Substitutions in a nanobody designed against arsenate reductase

The target is a bacterial arsenate reductase, with the sequence: MQTVIFACVHNAGRSQMAAAFFNLLADPSEARAVSAGTAPALRVHPEVLEVMKEMGIDLSETRPQKLTDELARQGQLLITMGCGDQCPYVPGLRRDDWPLPDPKGRSIEEVRNVRNEIRTRVYDLLKAEGLSLAESLHGRAGPPPDHSGANKDPGA

The starting nanobody has the sequence: EVQLVESGGGLVQPGGSLRLSCAASGFTFSKYWMSWVRQAPGKGLEWIGRINSLGGTDYNPSLKSLVTISRDNSKNTLYLQMNSLRAEDTATYYCARYRFHFGLRDEELLPEFAYWGQGTTVTVSS

Modelled complex:
Amino acid sequence: MQTVIFACVHNAGRSQMAAAFFNLLADPSEARAVSAGTAPALRVHPEVLEVMKEMGIDLSETRPQKLTDELARQGQLLITMGCGDQCPYVPGLRRDDWPLPDPKGRSIEEVRNVRNEIRTRVYDLLKAEGLSLAESLHGRAGPPPDHSGANKDPGA
Amino acid sequence: EVQLVESGGGLVQPGGSLRLSCAASGFTFSKYWMSWVRQAPGKGLEWIGRINSLGGTDYNPSLKSLVTISRDNSKNTLYLQMNSLRAEDTATYYCARYRFHFGLRDEELLPEFAYWGQGTTVTVSS
Repeated sequence: MQTVIFACVHNAGRSQMAAAFFNLLADPSEARAVSAGTAPALRVHPEVLEVMKEMGIDLSETRPQKLTDELARQGQLLITMGCGDQCPYVPGLRRDDWPLPDPKGRSIEEVRNVRNEIRTRVYDLLKAEGLSLAESLHGRAGPPPDHSGANKDPGA
Repeated sequence: EVQLVESGGGLVQPGGSLRLSCAASGFTFSKYWMSWVRQAPGKGLEWIGRINSLGGTDYNPSLKSLVTISRDNSKNTLYLQMNSLRAEDTATYYCARYRFHFGLRDEELLPEFAYWGQGTTVTVSS
């Protein structure tokens, strides 16, 4: 079991979105994500709730939490998103930084752009770490037959 | 086994309305984005729209005024309501399930659809 920690200052935007995408994409038998903040807010930001609802992801019952030393020791990888050197140092914990803008106070379109970049980065992270994706497909159904592009050549 | 079965197609007069259904089985329907896609005779696939797991929708802008997508998670059923039908709406209509619980991109991408139904044919003619 590999645990990835996503951290920002308030745990009310970027890290919440990252953990949500990670836990929906990853095979839960191999990996999970948690998120935390160095100065957690009381609630996930309303704009973040809205843009995640557009993705079909409901964060309304999710609560920000503190990034404690104990939580950091549980992880194998820490991804920071604006908490700088306020995040704890833990020997042997790999670290990376995603330079993403704070969505707080931005237009809904700017928050969508941050969401979309996080979605892409989480997918790429799973691939780079060699982690299995949930519900991998055995063979594809493929698109339906296309009258203009139907496979008509049984061999040549 | 994932199965998607469309129904409700048929002959309808111009100006008419039709509701298509897609019965889903073999997966947790309520967790996945779903889409409707159509193919007119001799044409390529045209994305109609999608609905996420919470009921939020997004439509092809050229069809937005004509269609409504809905879902009933208690019945594992996806719906497409079409109004003010025209001859150019004659097509085979497919429902499709996304590969993951959500789309990886905002734009319509046919490769994101892992499973497709067999389709139901709608003919709009006098």

All structures and effects on binding described here are computational predictions, not measurements.

(1) The first design carries R99V/L104D, both in CDR3. In the starting baseline, Arg99 has no consistent target contact, while Leu104 lies against target Tyr123 and hydrogen-bonds through its backbone to target Arg119. The design is predicted to bind worse and is set aside. No reliable binding mode emerges. Placing a charge against the Tyr123 ring may be costly, but that effect cannot be separated from the loss of Arg99.

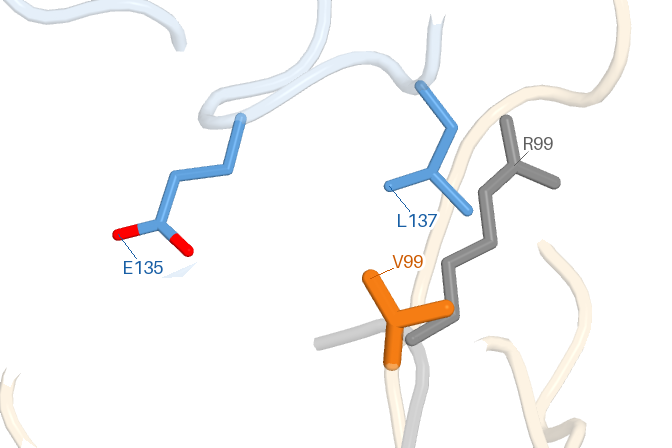
R99V laid onto the earlier design's pose, with the old side chain in gray, the new one in orange and target Glu135 and Leu137 in blue. These views use one predicted model apiece and draw its polar contacts as dashes; the text counts only contacts that most of the models share.

(2) N52G alters CDR2, where Asn52 hydrogen-bonds to the backbone of target Lys53 and Glu54 and rests against Met55 and Gly56. The modelled interaction gets weaker, and the baseline stands. The nanobody can no longer be placed with confidence. Glycine has no side chain, so the likely cost is the amide that engages the target backbone at the end of a helix.

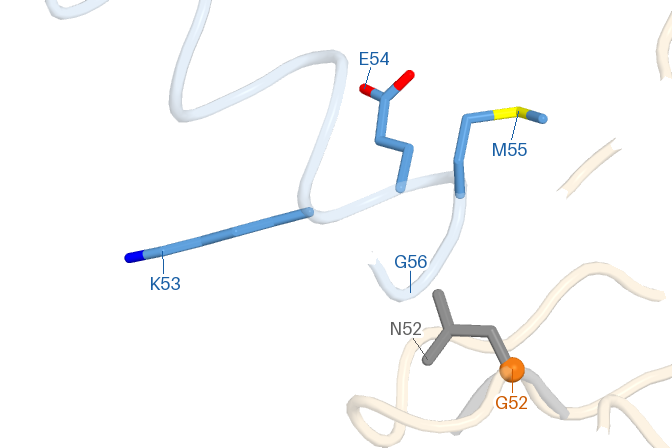
N52G laid onto the earlier design's pose, beside target Lys53, Glu54, Met55 and Gly56.

(3) G103P replaces a CDR3 glycine whose backbone hydrogen-bonds to target Arg119. This design ranks higher and becomes the baseline. Pro103 keeps the bond while the nanobody shifts: binder Trp33 reaches target Glu54, and binder Arg99 forms a salt bridge with target Glu135. Binder Tyr32 loses its hold on Glu135, as does Asn52 on target Met55. Proline restricts the backbone and may hold the loop in a shape suited to binding.

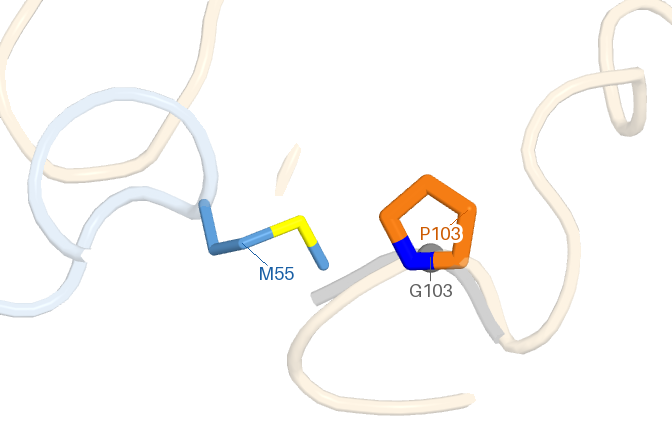
G103P, shown with target Met55.

(4) N52R/H101W changes two residues that hydrogen-bond to the target backbone, Asn52 at Lys53 and Glu54, and CDR3 His101 at Leu24, against which it also packs. The modelled interface deteriorates sharply, and neither substitution is kept. No dependable pose remains. Arginine is probably too long to reproduce the close bonds of asparagine, although the bulky tryptophan may also contribute.

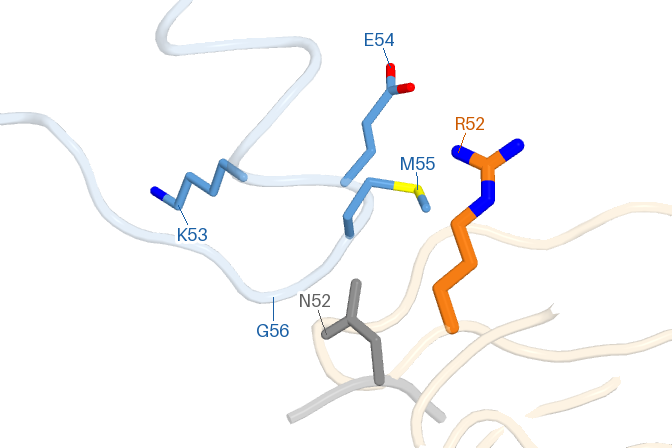
N52R, shown with target Lys53, Glu54, Met55 and Gly56.

(5) Y115T lies at the end of CDR3, where Tyr115 hydrogen-bonds to the backbone of target Ser136 and Leu137 and contacts Leu137, Arg140 and Ala141. Predicted binding is essentially unchanged, and the baseline keeps tyrosine. The pose shifts, leaving Thr115 only grazing target Gly139 and Arg140. The tyrosine's contacts thus appear to add little, perhaps because this stretch of the target is flexible.

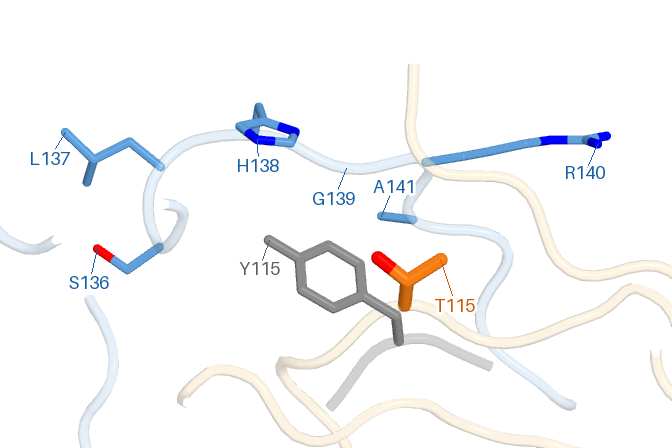
Y115T, shown with the target segment from Ser136 to Ala141.

(6) L104F/L110T replaces two CDR3 leucines. Leu104 now touches target Leu25 and Tyr123 and retains its backbone bond to Arg119, whereas Leu110 has no regular partner on the target. The design is predicted to bind far more weakly and is dropped. Its placement is too uncertain to assign contacts. A rigid ring may fit poorly at position 104, or Thr110 may disturb the loop's own packing.

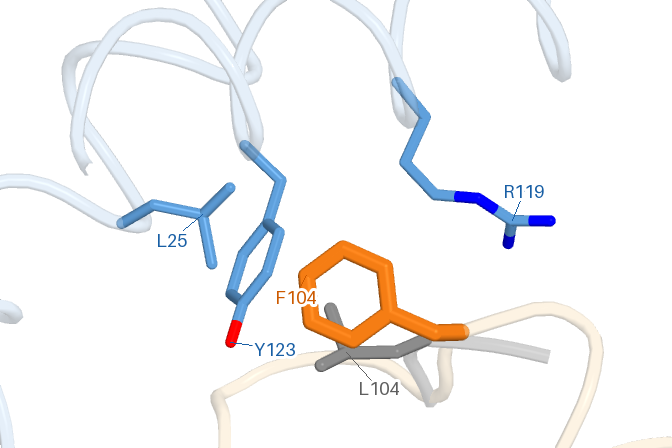
L104F, shown with target Leu25, Arg119 and Tyr123.

(7) L104Q/R105E alters the same Leu104 together with its neighbor Arg105, which only brushes target Arg119. The pair ranks far lower than the baseline, which is retained. No convincing complex forms in the model. Glutamine would put a polar group against target Leu25 and Tyr123, and the charge reversal adds an acid beside binder Asp106. Either could unsettle the loop.

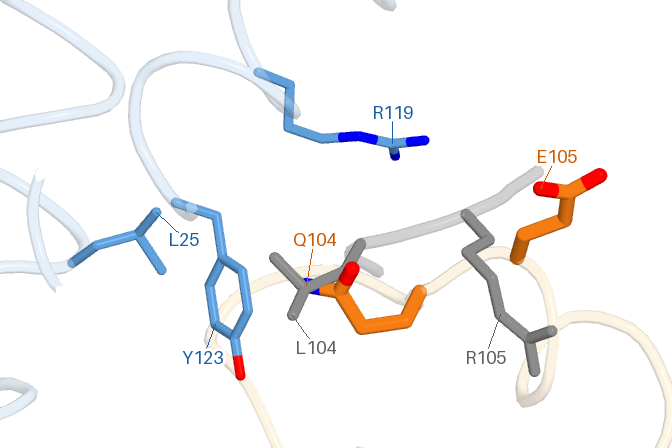
L104Q/R105E, shown with target Leu25, Arg119 and Tyr123.

(8) L54V/L104D combines aspartate at position 104, facing target Leu25 and Tyr123, with a change to CDR2 Leu54, which lies across target Lys53, Gly56, Ile57 and Asp58. The modelled interaction gets much weaker, so both leucines stay. The design has no reliable pose. This agrees with design 1 in suggesting that an acid suits position 104 poorly, but neither design isolates it, and valine may be too short for its own patch.

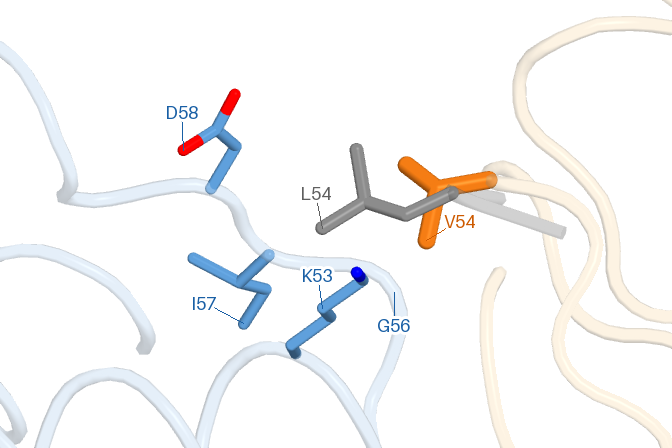
L54V, shown with target Lys53, Gly56, Ile57 and Asp58.

(9) F100L/E108P falls within CDR3. Phe100 contacts target Leu25, Leu133 and Glu135, and Glu108 makes no lasting target contact. The design is predicted to bind better, and both substitutions are carried forward. In the adjusted pose, Leu100 touches only Leu25, and Pro108 still has no steady partner. The contacts do not explain the gain. The smaller side chain may seat more easily, or the proline may stiffen the loop.

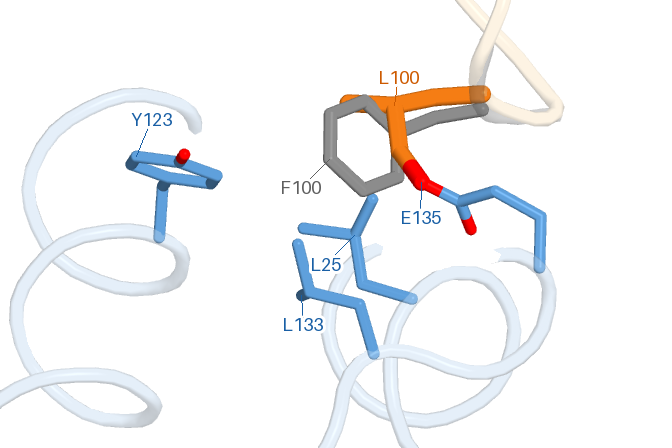
F100L, shown with target Leu25, Tyr123, Leu133 and Glu135.

(10) N52M is a single substitution of the asparagine that bonds to the backbone of target Lys53 and Glu54 and rests on Gly56. Predicted binding is far worse, and Asn52 is kept. The model finds no trustworthy pose. Methionine cannot donate the amide's hydrogen bonds, and together with the glycine and arginine designs this suggests that the site needs a short polar side chain.

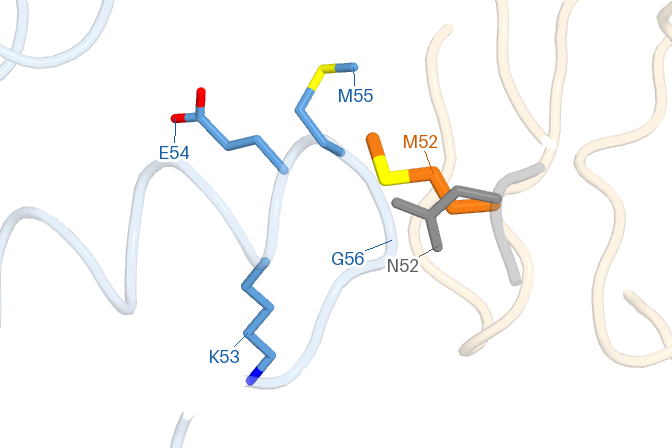
N52M laid onto the earlier design's pose, beside target Lys53, Glu54, Met55 and Gly56.

(11) Y32A/F102M replaces two aromatic residues. Tyr32 in CDR1 makes only glancing contact with target Glu135, while Phe102 in CDR3 sits among target Phe21, Leu24, Leu25, Met55 and Arg119. The design ranks much lower and is not adopted. No well-defined binding mode is found. Flexible methionine may fill this largely hydrophobic pocket less well than a flat ring, though a cost from Ala32 cannot be excluded.

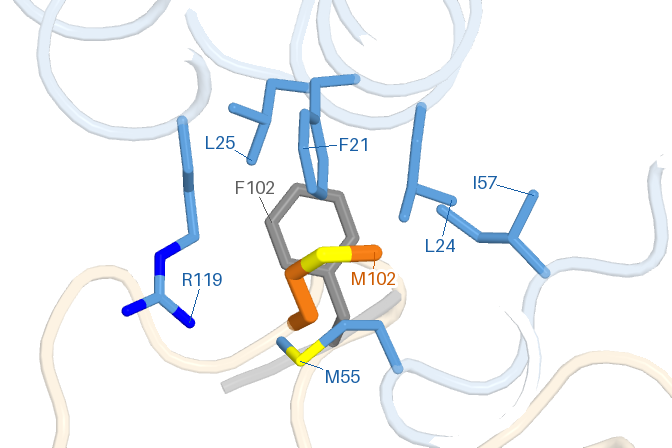
F102M, shown with target Phe21, Leu24, Leu25, Met55, Ile57 and Arg119.

(12) R99Y/Y115L changes Arg99, now in marginal contact with target Tyr123, Leu133 and Glu135, and Tyr115, now against target Ala141. The modelled interface deteriorates markedly, leaving the baseline in place. The nanobody moves so that Tyr99 meets target Leu137 and Leu115 meets target Arg140. Binder Gln39, Leu45 and Pro111 gain contacts with target Asp146, Pro145 and His147, respectively, while binder Asp106 loses its hydrogen bond to target Asn116. Added contacts along the target's tail apparently do not compensate. Since position 115 tolerates threonine in design 5, the removal of Arg99 is the likelier cause.

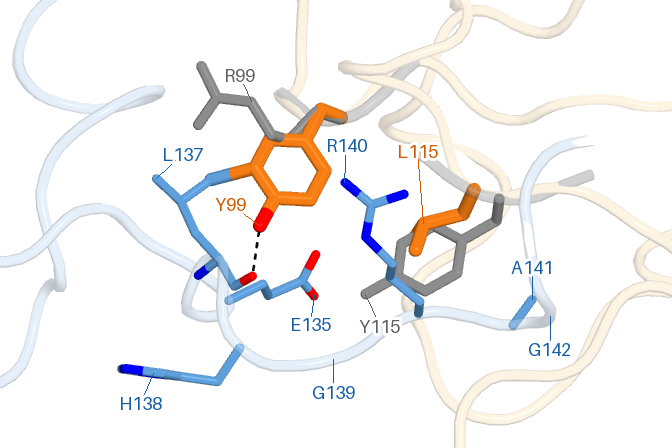
R99Y/Y115L, shown with target Glu135 and the segment from Leu137 to Gly142.

(13) Y32F/S53T removes the hydroxyl of Tyr32, which skims target Glu135, and adds a methyl group to CDR2 Ser53, which hydrogen-bonds to the backbone of target Gly56. The modelled interaction gets stronger, making this the new baseline. Phe32 packs against Glu135, and Thr53 preserves the Gly56 bond. As the pose shifts, binder Thr28 gains hydrogen bonds to Glu135 and binder Arg99 bonds to target Tyr123, while Asn52 releases target Lys53. The benefit may come from this reseating and cannot be assigned to either substitution alone.

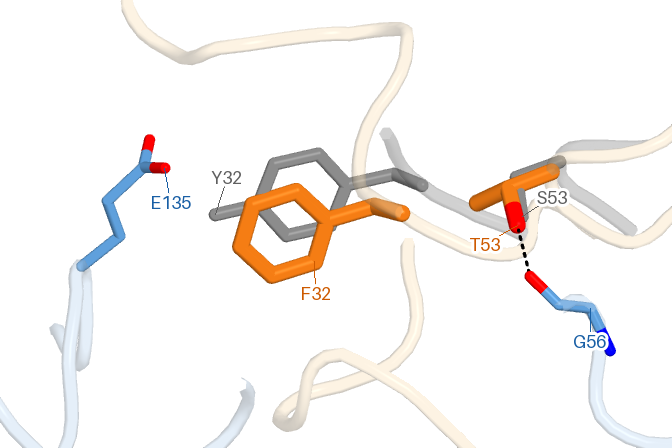
Y32F/S53T, shown with target Gly56 and Glu135.

(14) H101P/P111E introduces one CDR3 proline and removes another. His101 hydrogen-bonds to the backbone of target Leu24 and touches Leu24 and Ala134, whereas Pro111 has no persistent target contact. The design is predicted to bind more tightly and replaces the baseline. Pro101 gives up the hydrogen bond but lies against target Leu24 and Leu137, and Glu111 just reaches target Ala141. In the new pose, binder Thr28 and Phe32 leave target Glu135, with Phe32 moving onto Leu137. Binder Asn52 regains its bond to target Lys53, and framework Tyr94 meets target Pro145. A compact nonpolar ring plausibly suits the two leucines, although Glu111 may share the credit.

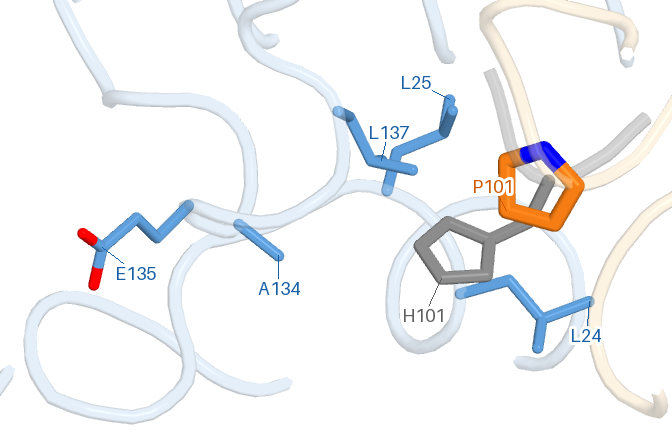
H101P, shown with target Leu24, Leu25, Ala134, Glu135 and Leu137.

(15) L54Y/D106K alters Leu54, which covers target Lys53 and Gly56 through Asp58, and CDR3 Asp106, which forms salt bridges with target Arg115 and Arg119 and a hydrogen bond with Asn116. This design ranks far lower and is discarded. It cannot be positioned reliably on the target. Repulsion between lysine and the two arginines is a likely reason, and the larger tyrosine may also crowd the CDR2 site.

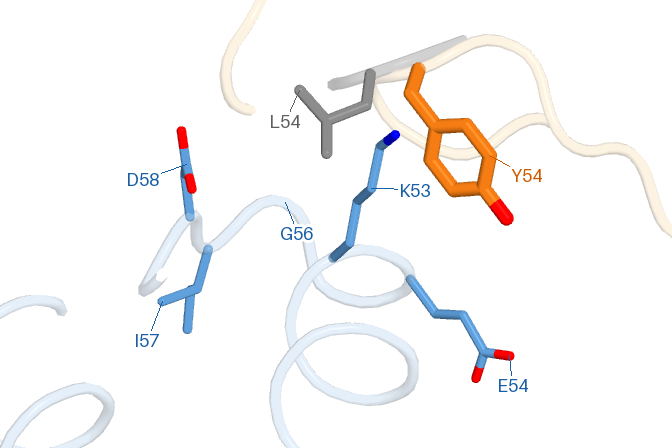
L54Y, shown with target Lys53, Glu54, Gly56, Ile57 and Asp58.

(16) L54I/R99I replaces the same Leu54 along with Arg99, which now hydrogen-bonds to target Tyr123 and touches Gly139. The nanobody is predicted to bind much more weakly, and the baseline holds. In a shifted pose, Ile54 keeps target Lys53 and Gly56 but loses Ile57 and Asp58, and Ile99 scarcely reaches target Leu137. Binder Arg97 also loses its bond to the backbone of target Ser136, and binder Leu100 parts from Leu137. Isoleucine branches closer to the backbone than leucine and cannot hydrogen-bond as arginine does, so both substitutions may contribute.

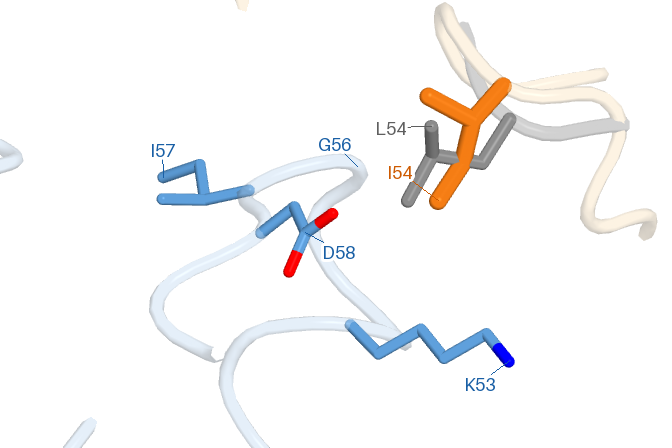
L54I, shown with target Lys53, Gly56, Ile57 and Asp58.

(17) L104W changes only Leu104, which rests on target Tyr123 and bonds through its backbone to target Arg119. The modelled interface deteriorates, and leucine is retained. Trp104 keeps the bond and spreads over target Arg119, Thr120 and Tyr123, while binder Phe32 gains target Ser136. However, binder Leu100 loses target Leu25 and Leu137, and binder Tyr94 loses target Pro145. The larger ring seems to gain local contact at the expense of packing elsewhere.

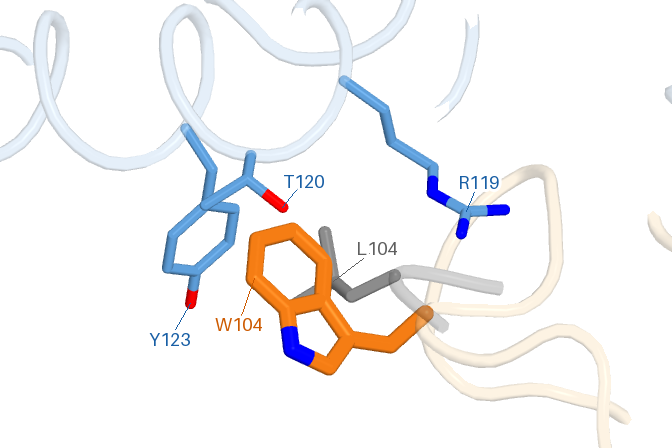
L104W, shown with target Arg119, Thr120 and Tyr123.

Design 14 ranks highest in the series. It carries Y32F/S53T/F100L/H101P/G103P/E108P/P111E, has a confidently modelled interface and is predicted to bind far better than the starting nanobody.

Its sequence is: EVQLVESGGGLVQPGGSLRLSCAASGFTFSKFWMSWVRQAPGKGLEWIGRINTLGGTDYNPSLKSLVTISRDNSKNTLYLQMNSLRAEDTATYYCARYRLPFPLRDEPLLEEFAYWGQGTTVTVSS

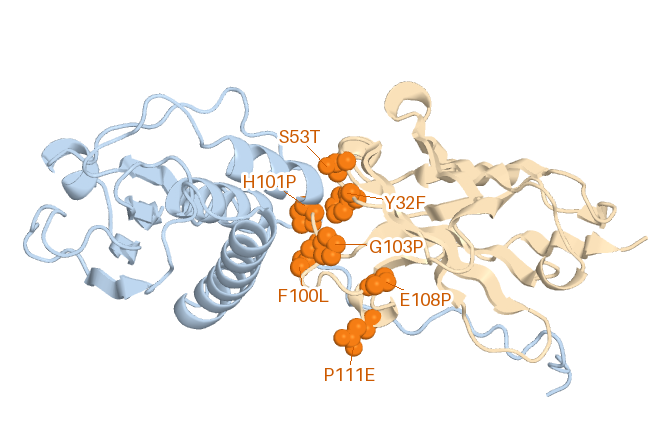
The final complex, with the target in pale blue, the binder in pale orange and side chains that differ from the start as orange spheres.

The predictions favor a binder whose CDR3 covers the target's hydrophobic helical surface with closely fitted side chains. Binder Phe102 sits among target Phe21, Leu24, Leu25 and Met55, flanked by Leu100 and Pro101, and binder Leu104 rests on target Tyr123. Proline is favored over glycine at binder position 103, the only gain traced to a single substitution. Polar contacts border this patch: the backbone of Pro103 and Leu104 bonds to target Arg119, binder Asp106 pairs with target Arg115 and Arg119, and binder Arg99 bonds to Tyr123.

At the target segment from Lys53 to Asp58, the models favor hydrogen bonds to the backbone from binder Trp33, Asn52 and Thr53, with Leu54 packed alongside. Contacts with the target's tail vary from pose to pose, and adding more does not by itself improve predicted binding.

The clearest changes to avoid in the binder are removing the amide at position 52 and enlarging Leu104 to tryptophan. Designs with aspartate, glutamine or phenylalanine at 104, a positive charge at 106, or a replacement for Leu54, Arg99 or Phe102 also rank lower, although that evidence comes only from paired substitutions.